# Tuning a helical minibinder against mitochondrial ribosomal protein L53

Our starting design is a 65-residue minibinder that lays its second and third helices against a 39S ribosomal protein L53, mitochondrial-like, from Myida. Every structure here is a computer prediction, and every outcome comes from comparing modelled interfaces, with nothing measured.

Target: MVFKPKHLSDIAKLSMVLKDFHLKPVKTLTFSFDPFESNTKSIRDCLQILTSKRVKREGAPRYKIDVRSDRSHPHIDVDFNDGHKIIFKTEHLKPYDVVSRLDVFCKAKDTSLGEADIALTKMAGKQKRKK

Starting binder: GKSKKKKSRKERIRDLRRELRKKDKIFDEYLKIKKDILKNKGSKKDKRKFRRIKRRMLLMYFRLL

Co-folded model of the target and the binder:
């Protein structure tokens, strides 16, 4: 039995998510921030994480960095290959918050790519579903 | 065969922490220079250092393109 409390550090949680993390369904990642503002810790960390070699080995999106000087709030724009778009307003999000939520979207869409089996099963289940 | 063997959980955490610290160091340097400028009321040397660190931060981000 592990004696450590259930509270994992932010870095440990992030490391666990990154173990099988990929960006295959993502077409473009745009990082928009003013690098001279103090509210950019999270987007700076996200940029380092999402451009790392381990993430890029599974297929890399196009990366865009919008360097601003207008004190605008930092955000990450995610454009998926299927046309879906999401925005992370990173000022109040930790890197784990961003990466874990992005992981959920990417895994849902990646099962779409390996979804020959899953899509057929979902279609059958949805036709039966009548709640 | 270019990939290393599977890393342990501790090794992955250590590597990630190291990666994140690289970007933090230059930002911490920027904050220190900014603080020094406020203390010294913007001497010519301090203003030059401030411009140089700001340019290095910009180049760091542009190099990721």
């Amino acid at each position: 039995m592990v004696f450590k409390p259930k509270h994992l550090s932010d870095i440990a949680k992030l490391s666990m998510v990154l173990k099988d993390f990929h960006l295959k369904p993502v077409k473009t990642l745009t990082f928009s921030f003013d690098p001279f503002e103090s509210n950019t810790k999270s987007i700076r960390d996200c940029l380092q994480i999402l451009t790392s070699k381990r993430v890029k080995r599974e297929g890399a999106p196009r990366y865009k960095i919008d360097v601003r000087s207008d004190r605008s709030h930092p955000h990450i724009d995610v454009d998926f290959n299927d046309g879906h778009k999401i925005i992370f307003k990173t000022e109040h999000l930790k890197p784990y918050d961003v990466v874990s939520r992005l992981d959920v979207f990417c895994k849902a869409k990646d099962t779409s790519l390996g979804e020959a089996d899953i899509a057929l099963t979902k279609m059958a289940g949805k036709q039966k579903r009548k709640k | 065969g270019k990939s290393k063997k599977k890393k342990s959980r501790k090794e992955r955490i250590r590597d990630l922490r190291r990666e994140l610290r690289k970007k933090d160091k230059i930002f911490d340097e920027y904050l220190k220079i900014k603080k020094d400028i406020l203390k010294n009321k913007g001497s010519k040397k301090d203003k030059r250092k401030f411009r140089r660190i700001k340019r290095r931060m910009l180049l760091m981000y542009f190099r990721l393109l």

The binder's helix 2 runs from a greasy patch around target I11, L14 and L18 to a polar stretch where binder D24 forms salt bridges with target K41 and R44. Helix 3 covers the target's F33, P35, F36, L47 and V67. Below, residues belong to the binder unless marked as the target's, and "the incumbent" is the best design so far.

1. Q: K4, in helix 1, has no steady contact. In helix 2, L20 touches target D45, Q48 and I49, and K23 hydrogen-bonds to target Q48. Is K4W/L20T/K23S a predicted improvement or a regression?

A: An improvement, and it becomes the incumbent. W4 lies against target S15, L18 and R54, T20 keeps target D45 and I49, and S23 hydrogen-bonds to target R44. The tryptophan may add buried surface while the smaller residues let helix 2 settle, but their contributions can't be separated.

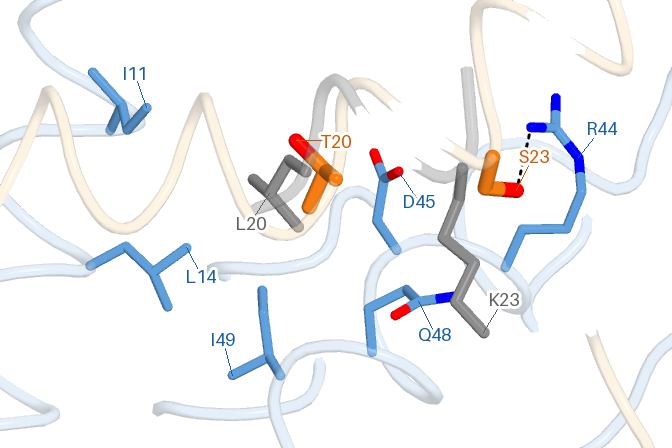
L20T and K23S near target R44, D45, Q48 and I49, with old side chains gray, new ones orange and target residues blue. Here and below, any dashes link polar atoms that lie close in one sampled model; some don't hold up in repeat predictions, and the text doesn't count them.

2. Q: Y61, in helix 3, sits among target F33, P35, R44 and L47. What's the call on Y61F: keep, cut or indifferent?

A: Cut; predicted binding worsens. F61 holds target F33 and L47 but trades P35 and R44 for I65 and V67, and contacts shift along helix 2. Losing the hydroxyl may let the ring drift in this design, though no specific hydrogen bond explains it.

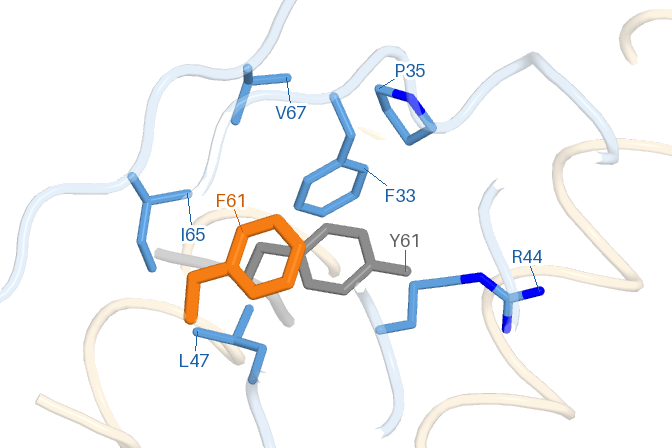
Y61F among target F33, P35, R44, L47, I65 and V67.

3. Q: In helix 2, R17 touches target I11 and E19 forms a salt bridge with target R54. In helix 3, L64 meets target L47 and Q48. Would R17K/E19K/L64I strengthen predicted binding?

A: No, it would weaken sharply, and the model can't place the binder reliably. Putting lysine opposite an arginine is a plausible cause, but the other two mutations could contribute.

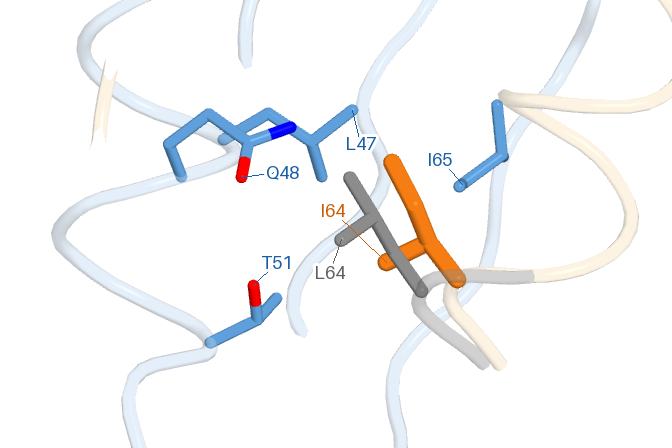
L64I beside target L47, Q48, T51 and I65.

4. Q: L65, the binder's last residue, rests against target Y63 and I65. Is L65V predicted to improve on the incumbent or fall behind?

A: It falls behind. The pose is too uncertain to yield new contacts, so it's unclear whether valine's shorter reach is responsible.

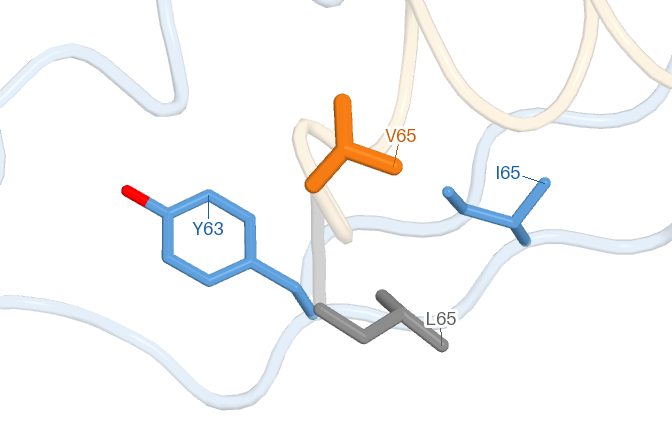
L65V laid onto the earlier design's pose, beside target Y63 and I65.

5. Q: F62, in helix 3, touches target V67. Keep, cut or indifferent on F62Y?

A: Keep; predicted binding improves, giving a new incumbent. Y62 still touches target V67, while L58 gains target P35 and the L65 backbone hydrogen-bonds to target K56. W4 loses target S15. The added hydroxyl has no evident partner, so the benefit may come from how helix 3 sits.

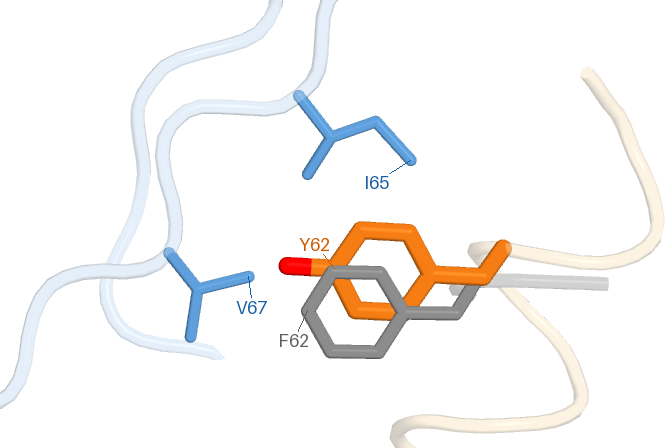
F62Y beside target I65 and V67.

6. Q: K22, in helix 2, makes no lasting contact with the target. If the binder carried K22P, would its modelled binding get stronger?

A: Yes, and the proline is carried forward. P22 only grazes target Q48, but the backbones of E19 and S23 gain hydrogen bonds to target Q48 and R44, respectively. The K5 salt bridge to target E58 and the L65 bond to target K56 disappear. Proline interrupts a helix's own hydrogen bonding, which may free backbone groups for the target.

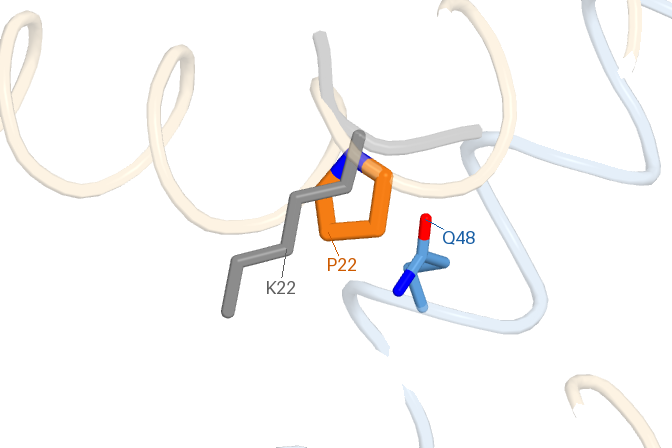
K22P beside target Q48.

7. Q: R12, in helix 2, hydrogen-bonds to the backbone of target S15 and lies near the like-charged target K19. Further along, E19 engages target Q48 and R54, and Y30 touches target F36. Is R12V/E19D/Y30L a predicted improvement or a regression?

A: A large regression, with no trustworthy pose. Valine can't make arginine's side-chain hydrogen bond, aspartate may fall short of target R54, and leucine lacks an aromatic ring. Any of these could matter.

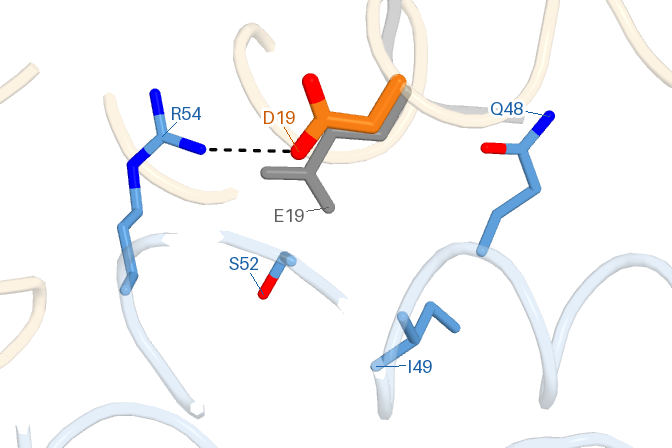
E19D near target Q48, I49, S52 and R54.

8. Q: R9, early in helix 2, brushes target L8, A12, S15 and M16. What's the call on R9S?

A: Indifferent; predicted binding is flat, and the incumbent stays. S9 has no steady contact, and the L65 backbone regains target K56. The arginine's glancing contacts seem to be worth little.

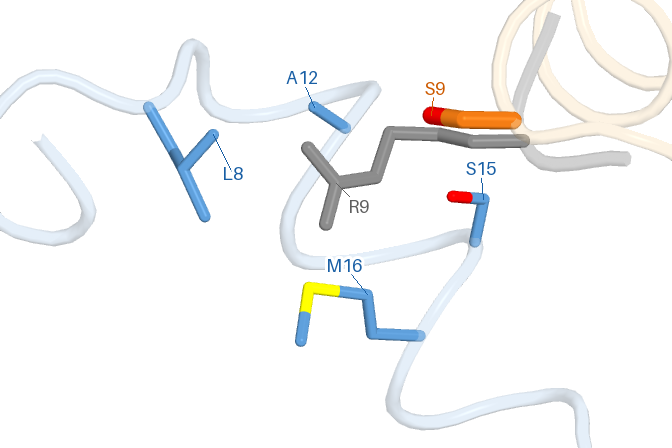
R9S near target L8, A12, S15 and M16.

9. Q: In helix 3, K54 touches target F36, and Y61 nestles among target F33, P35, R44 and L47. Would K54E/Y61A bind more strongly in the model?

A: No, far more weakly, and no dependable pose emerges. Swapping a large ring for a methyl group probably leaves a hollow in the interface, although the charge reversal at 54 may also hurt.

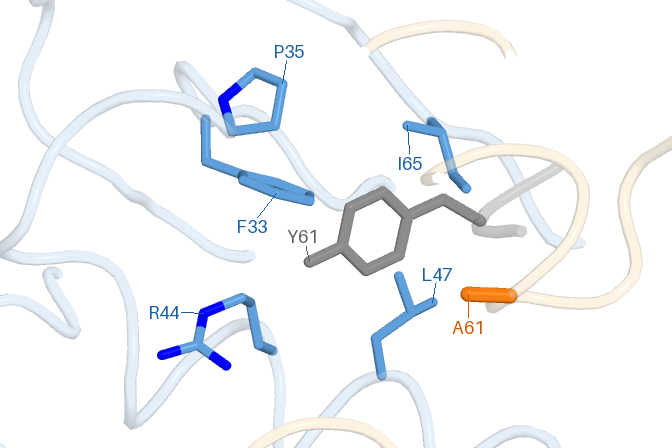
Y61A laid onto the earlier design's pose, among target F33, P35, R44, L47 and I65.

10. Q: Neither the binder's K41, in a loop, nor M60, in helix 3, is in steady contact with the target. Is K41G/M60L a predicted step forward or back?

A: Forward, and it takes over as the incumbent. Neither new residue engages the target. Elsewhere, L16 gains target I49, the backbone bond to target Q48 moves from E19 to T20, and L65 bonds to target K56 again. The effect is presumably indirect, perhaps through an easier turn or altered packing between the binder's helices.

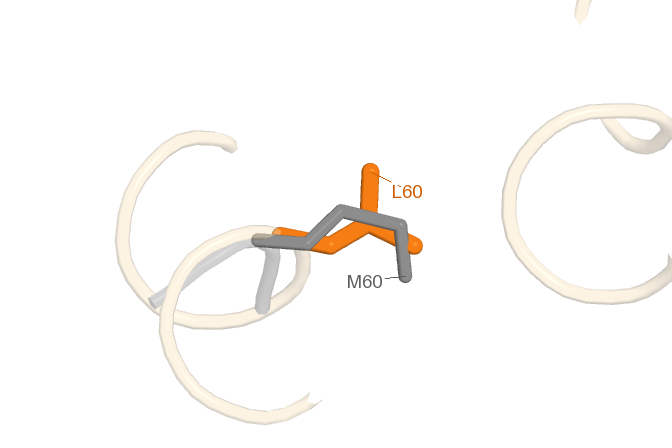
M60L, with no target residue close enough to be drawn.

11. Q: L16, in helix 2, is surrounded by target I11, L14, S15, L18 and I49. Keep, cut or indifferent on L16Y?

A: Cut; predicted binding gets much worse. Y16 gains a hydrogen bond to target D45 but loses target S15 and L18, and T20 loses its backbone bond to target Q48. This mostly greasy pocket appears to fit leucine better than a long ring with a polar tip.

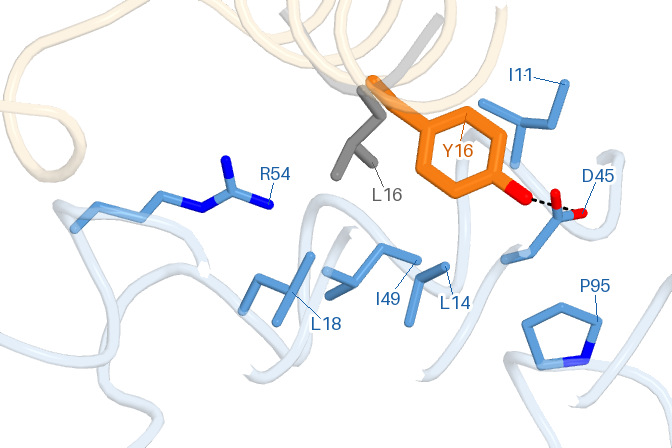
L16Y among target I11, L14, L18, D45 and I49.

12. Q: D46, in helix 3, has no regular target partner, while Y61 still contacts target F33, P35, R44 and L47. Would D46S/Y61F strengthen predicted binding?

A: No, it would stay about the same, so the incumbent remains. S46 stays clear of the target, and a few contacts lapse elsewhere. Unlike in trial 2, F61 keeps all of tyrosine's neighbours, which may explain why the swap is tolerated here.

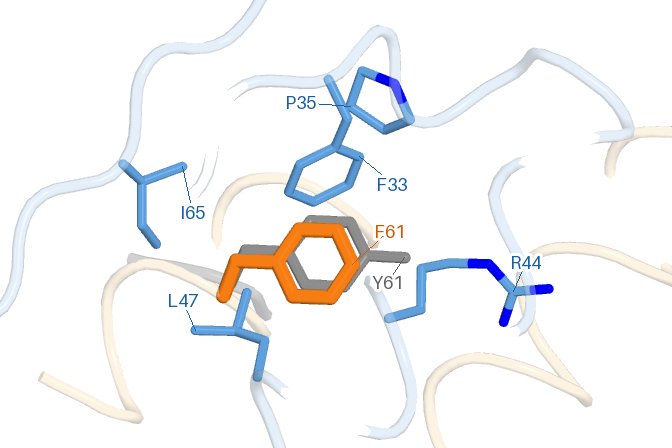
Y61F beside target F33, P35, R44, L47 and I65.

13. Q: G1, at the binder's tip, has no steady contact, and Y30 leans on target F36. Is G1S/Y30F a predicted improvement or a regression?

A: Neither; it performs on par and isn't adopted. S1 remains free and F30 keeps target F36, suggesting that this contact doesn't need the hydroxyl.

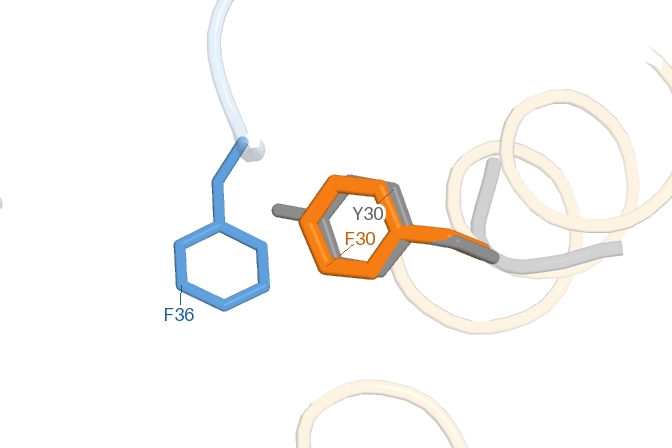
Y30F beside target F36.

14. Q: L65 now touches target Y63 and I65 and bonds to target K56 through its backbone. What's the call on L65V in this incumbent?

A: Indifferent; modelled binding is flat, and leucine stays. V65 keeps both greasy contacts but loses the backbone bond, while Y61 and Y62 pick up target I65. The setback in trial 4 therefore seems to depend on the surrounding design.

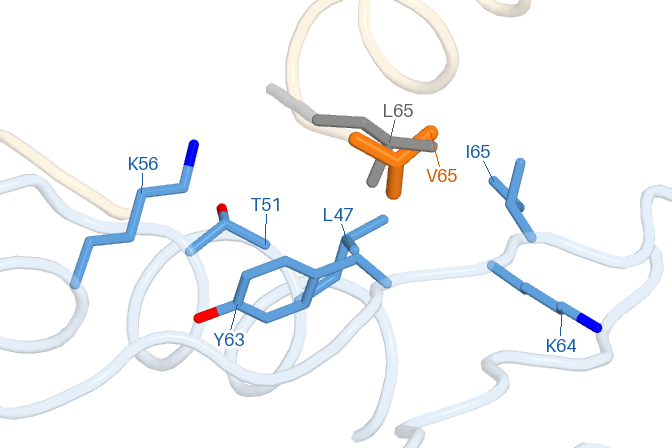
L65V near target K56, Y63 and I65.

15. Q: Y61 sits among target F33, P35, R44 and L47. Would Y61F alone make this incumbent's predicted binding stronger?

A: No, it would hold about level, and tyrosine stays. F61 retains target F33, R44 and L47, though it loses target P35, as do M57 and L58. The ring seems to do most of the work here, and serine 46 isn't needed to tolerate the swap.

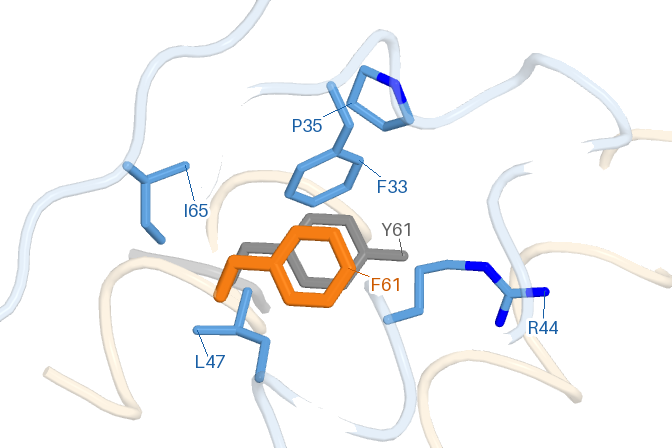
Y61F with target F33, P35, R44, L47 and I65.

16. Q: R9 still only skims target L8, A12, S15 and M16. Is R9W predicted to be better or worse than the incumbent?

A: Neither, so the incumbent stands. W9 settles against target A12, but W4 loses target S15, and R12 loses target S15 and K19. These changes may offset each other. With serine also neutral, position 9 looks permissive.

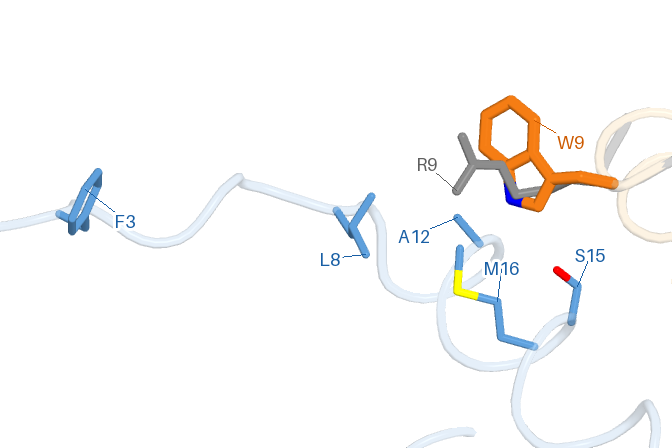
R9W near target F3, L8, A12, S15 and M16.

17. Q: R9 sits at the interface's rim, S23 hydrogen-bonds to target R44 and Q48 through both backbone and side chain, and L58, in helix 3, touches target P35, F36 and V67. Keep, cut or indifferent on R9Q/S23N/L58D?

A: Cut; predicted binding drops steeply and the binder's placement becomes uncertain. Since position 9 has tolerated very different residues, the likelier causes are a charge against the hydrophobic patch at 58 or crowding of the hydrogen bonds at 23.

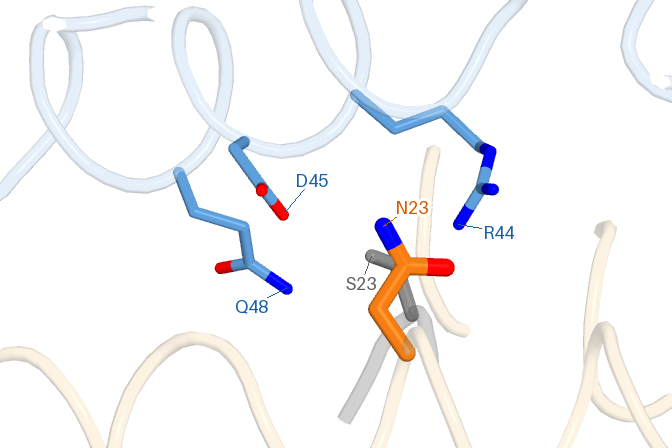
S23N beside target R44, D45 and Q48.

18. Q: K6, in helix 1, makes no steady contact. In helix 2, I13 touches target I11 and A12, and Y30 touches target F36. Would K6N/I13V/Y30F tighten predicted binding?

A: No, it would be about the same, and the incumbent is retained. N6 stays off the target, while V13 and F30 keep their predecessors' contacts. Both modest trims apparently preserve the surfaces that matter.

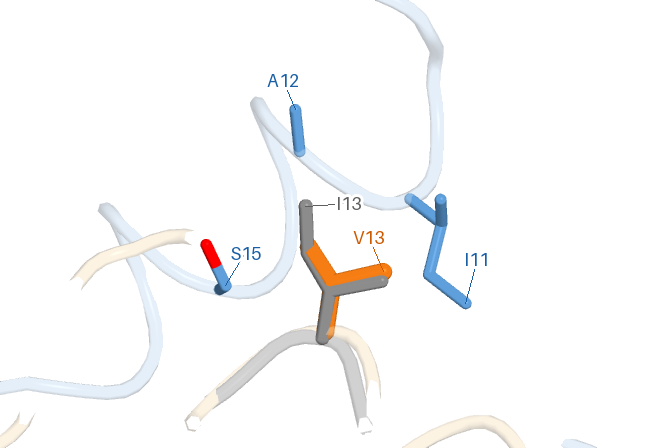
I13V beside target I11, A12 and S15.

19. Q: R12 hydrogen-bonds to the backbone of target S15 and lies against target K19. L64 touches target L47 and Q48, with a backbone bond to target K56. Is R12E/L64E a predicted improvement or a regression?

A: A large regression, so it is dropped. E12 makes only faint contact with target S15 and K19, despite being opposite in charge to the lysine. E64 loses its hold, and W4 comes away from target S15, L18 and R54. Both ends of the interface appear to loosen, and neither mutation can be singled out.

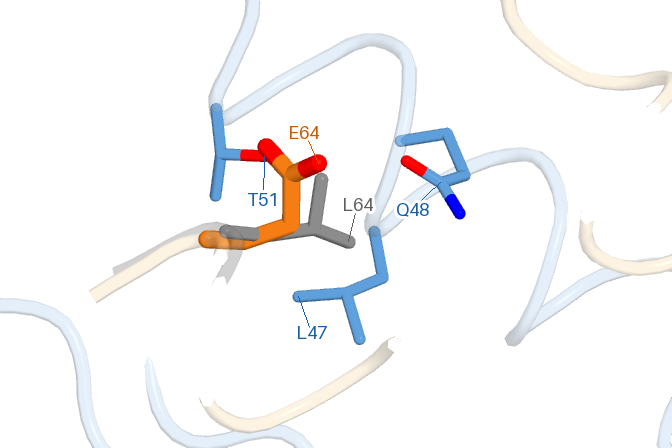
L64E near target L47, Q48 and T51.

The best design overall is the incumbent from trial 10, carrying K4W/L20T/K22P/K23S/K41G/M60L/F62Y. It has a confidently modelled interface and is predicted to bind far better than the start.

Final binder: GKSWKKKSRKERIRDLRRETRPSDKIFDEYLKIKKDILKNGGSKKDKRKFRRIKRRMLLLYYRLL

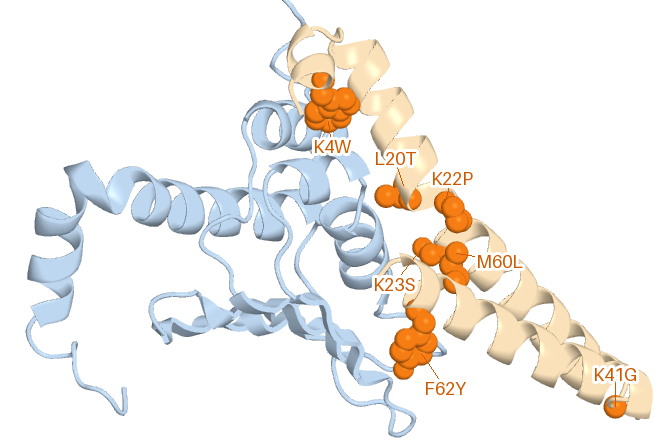
The final complex, with the target pale blue, the binder pale orange and side chains that differ from the start as orange spheres.

So what does this target want? The predictions favor two hydrophobic anchors with a polar stretch between them. One anchor is leucine at 16, against target I11, L14, L18 and I49, flanked by a branched hydrophobic residue at 13 and tryptophan at 4. The other is an aromatic ring at 61, with tyrosine the safer choice, supported by L58, Y62, L64 and L65. Aromatics at 27 and 30 help cover target F36.

In between, the favored design has small polar residues at 20 and 23 and proline at 22, facing target R44 and Q48. E19 pairs with target R54, and D24 with target K41 and R44, although position 24 is untested. Position 9 offers room to vary, while changes away from the interface, such as K41G/M60L, can still help.

The clearest thing to avoid is tyrosine at 16, even with its extra hydrogen bond. The predictions also disfavor variants that strip the ring from 61, put acids at 58 or 64, or replace R12 or E19, though those warnings all come from combined mutations.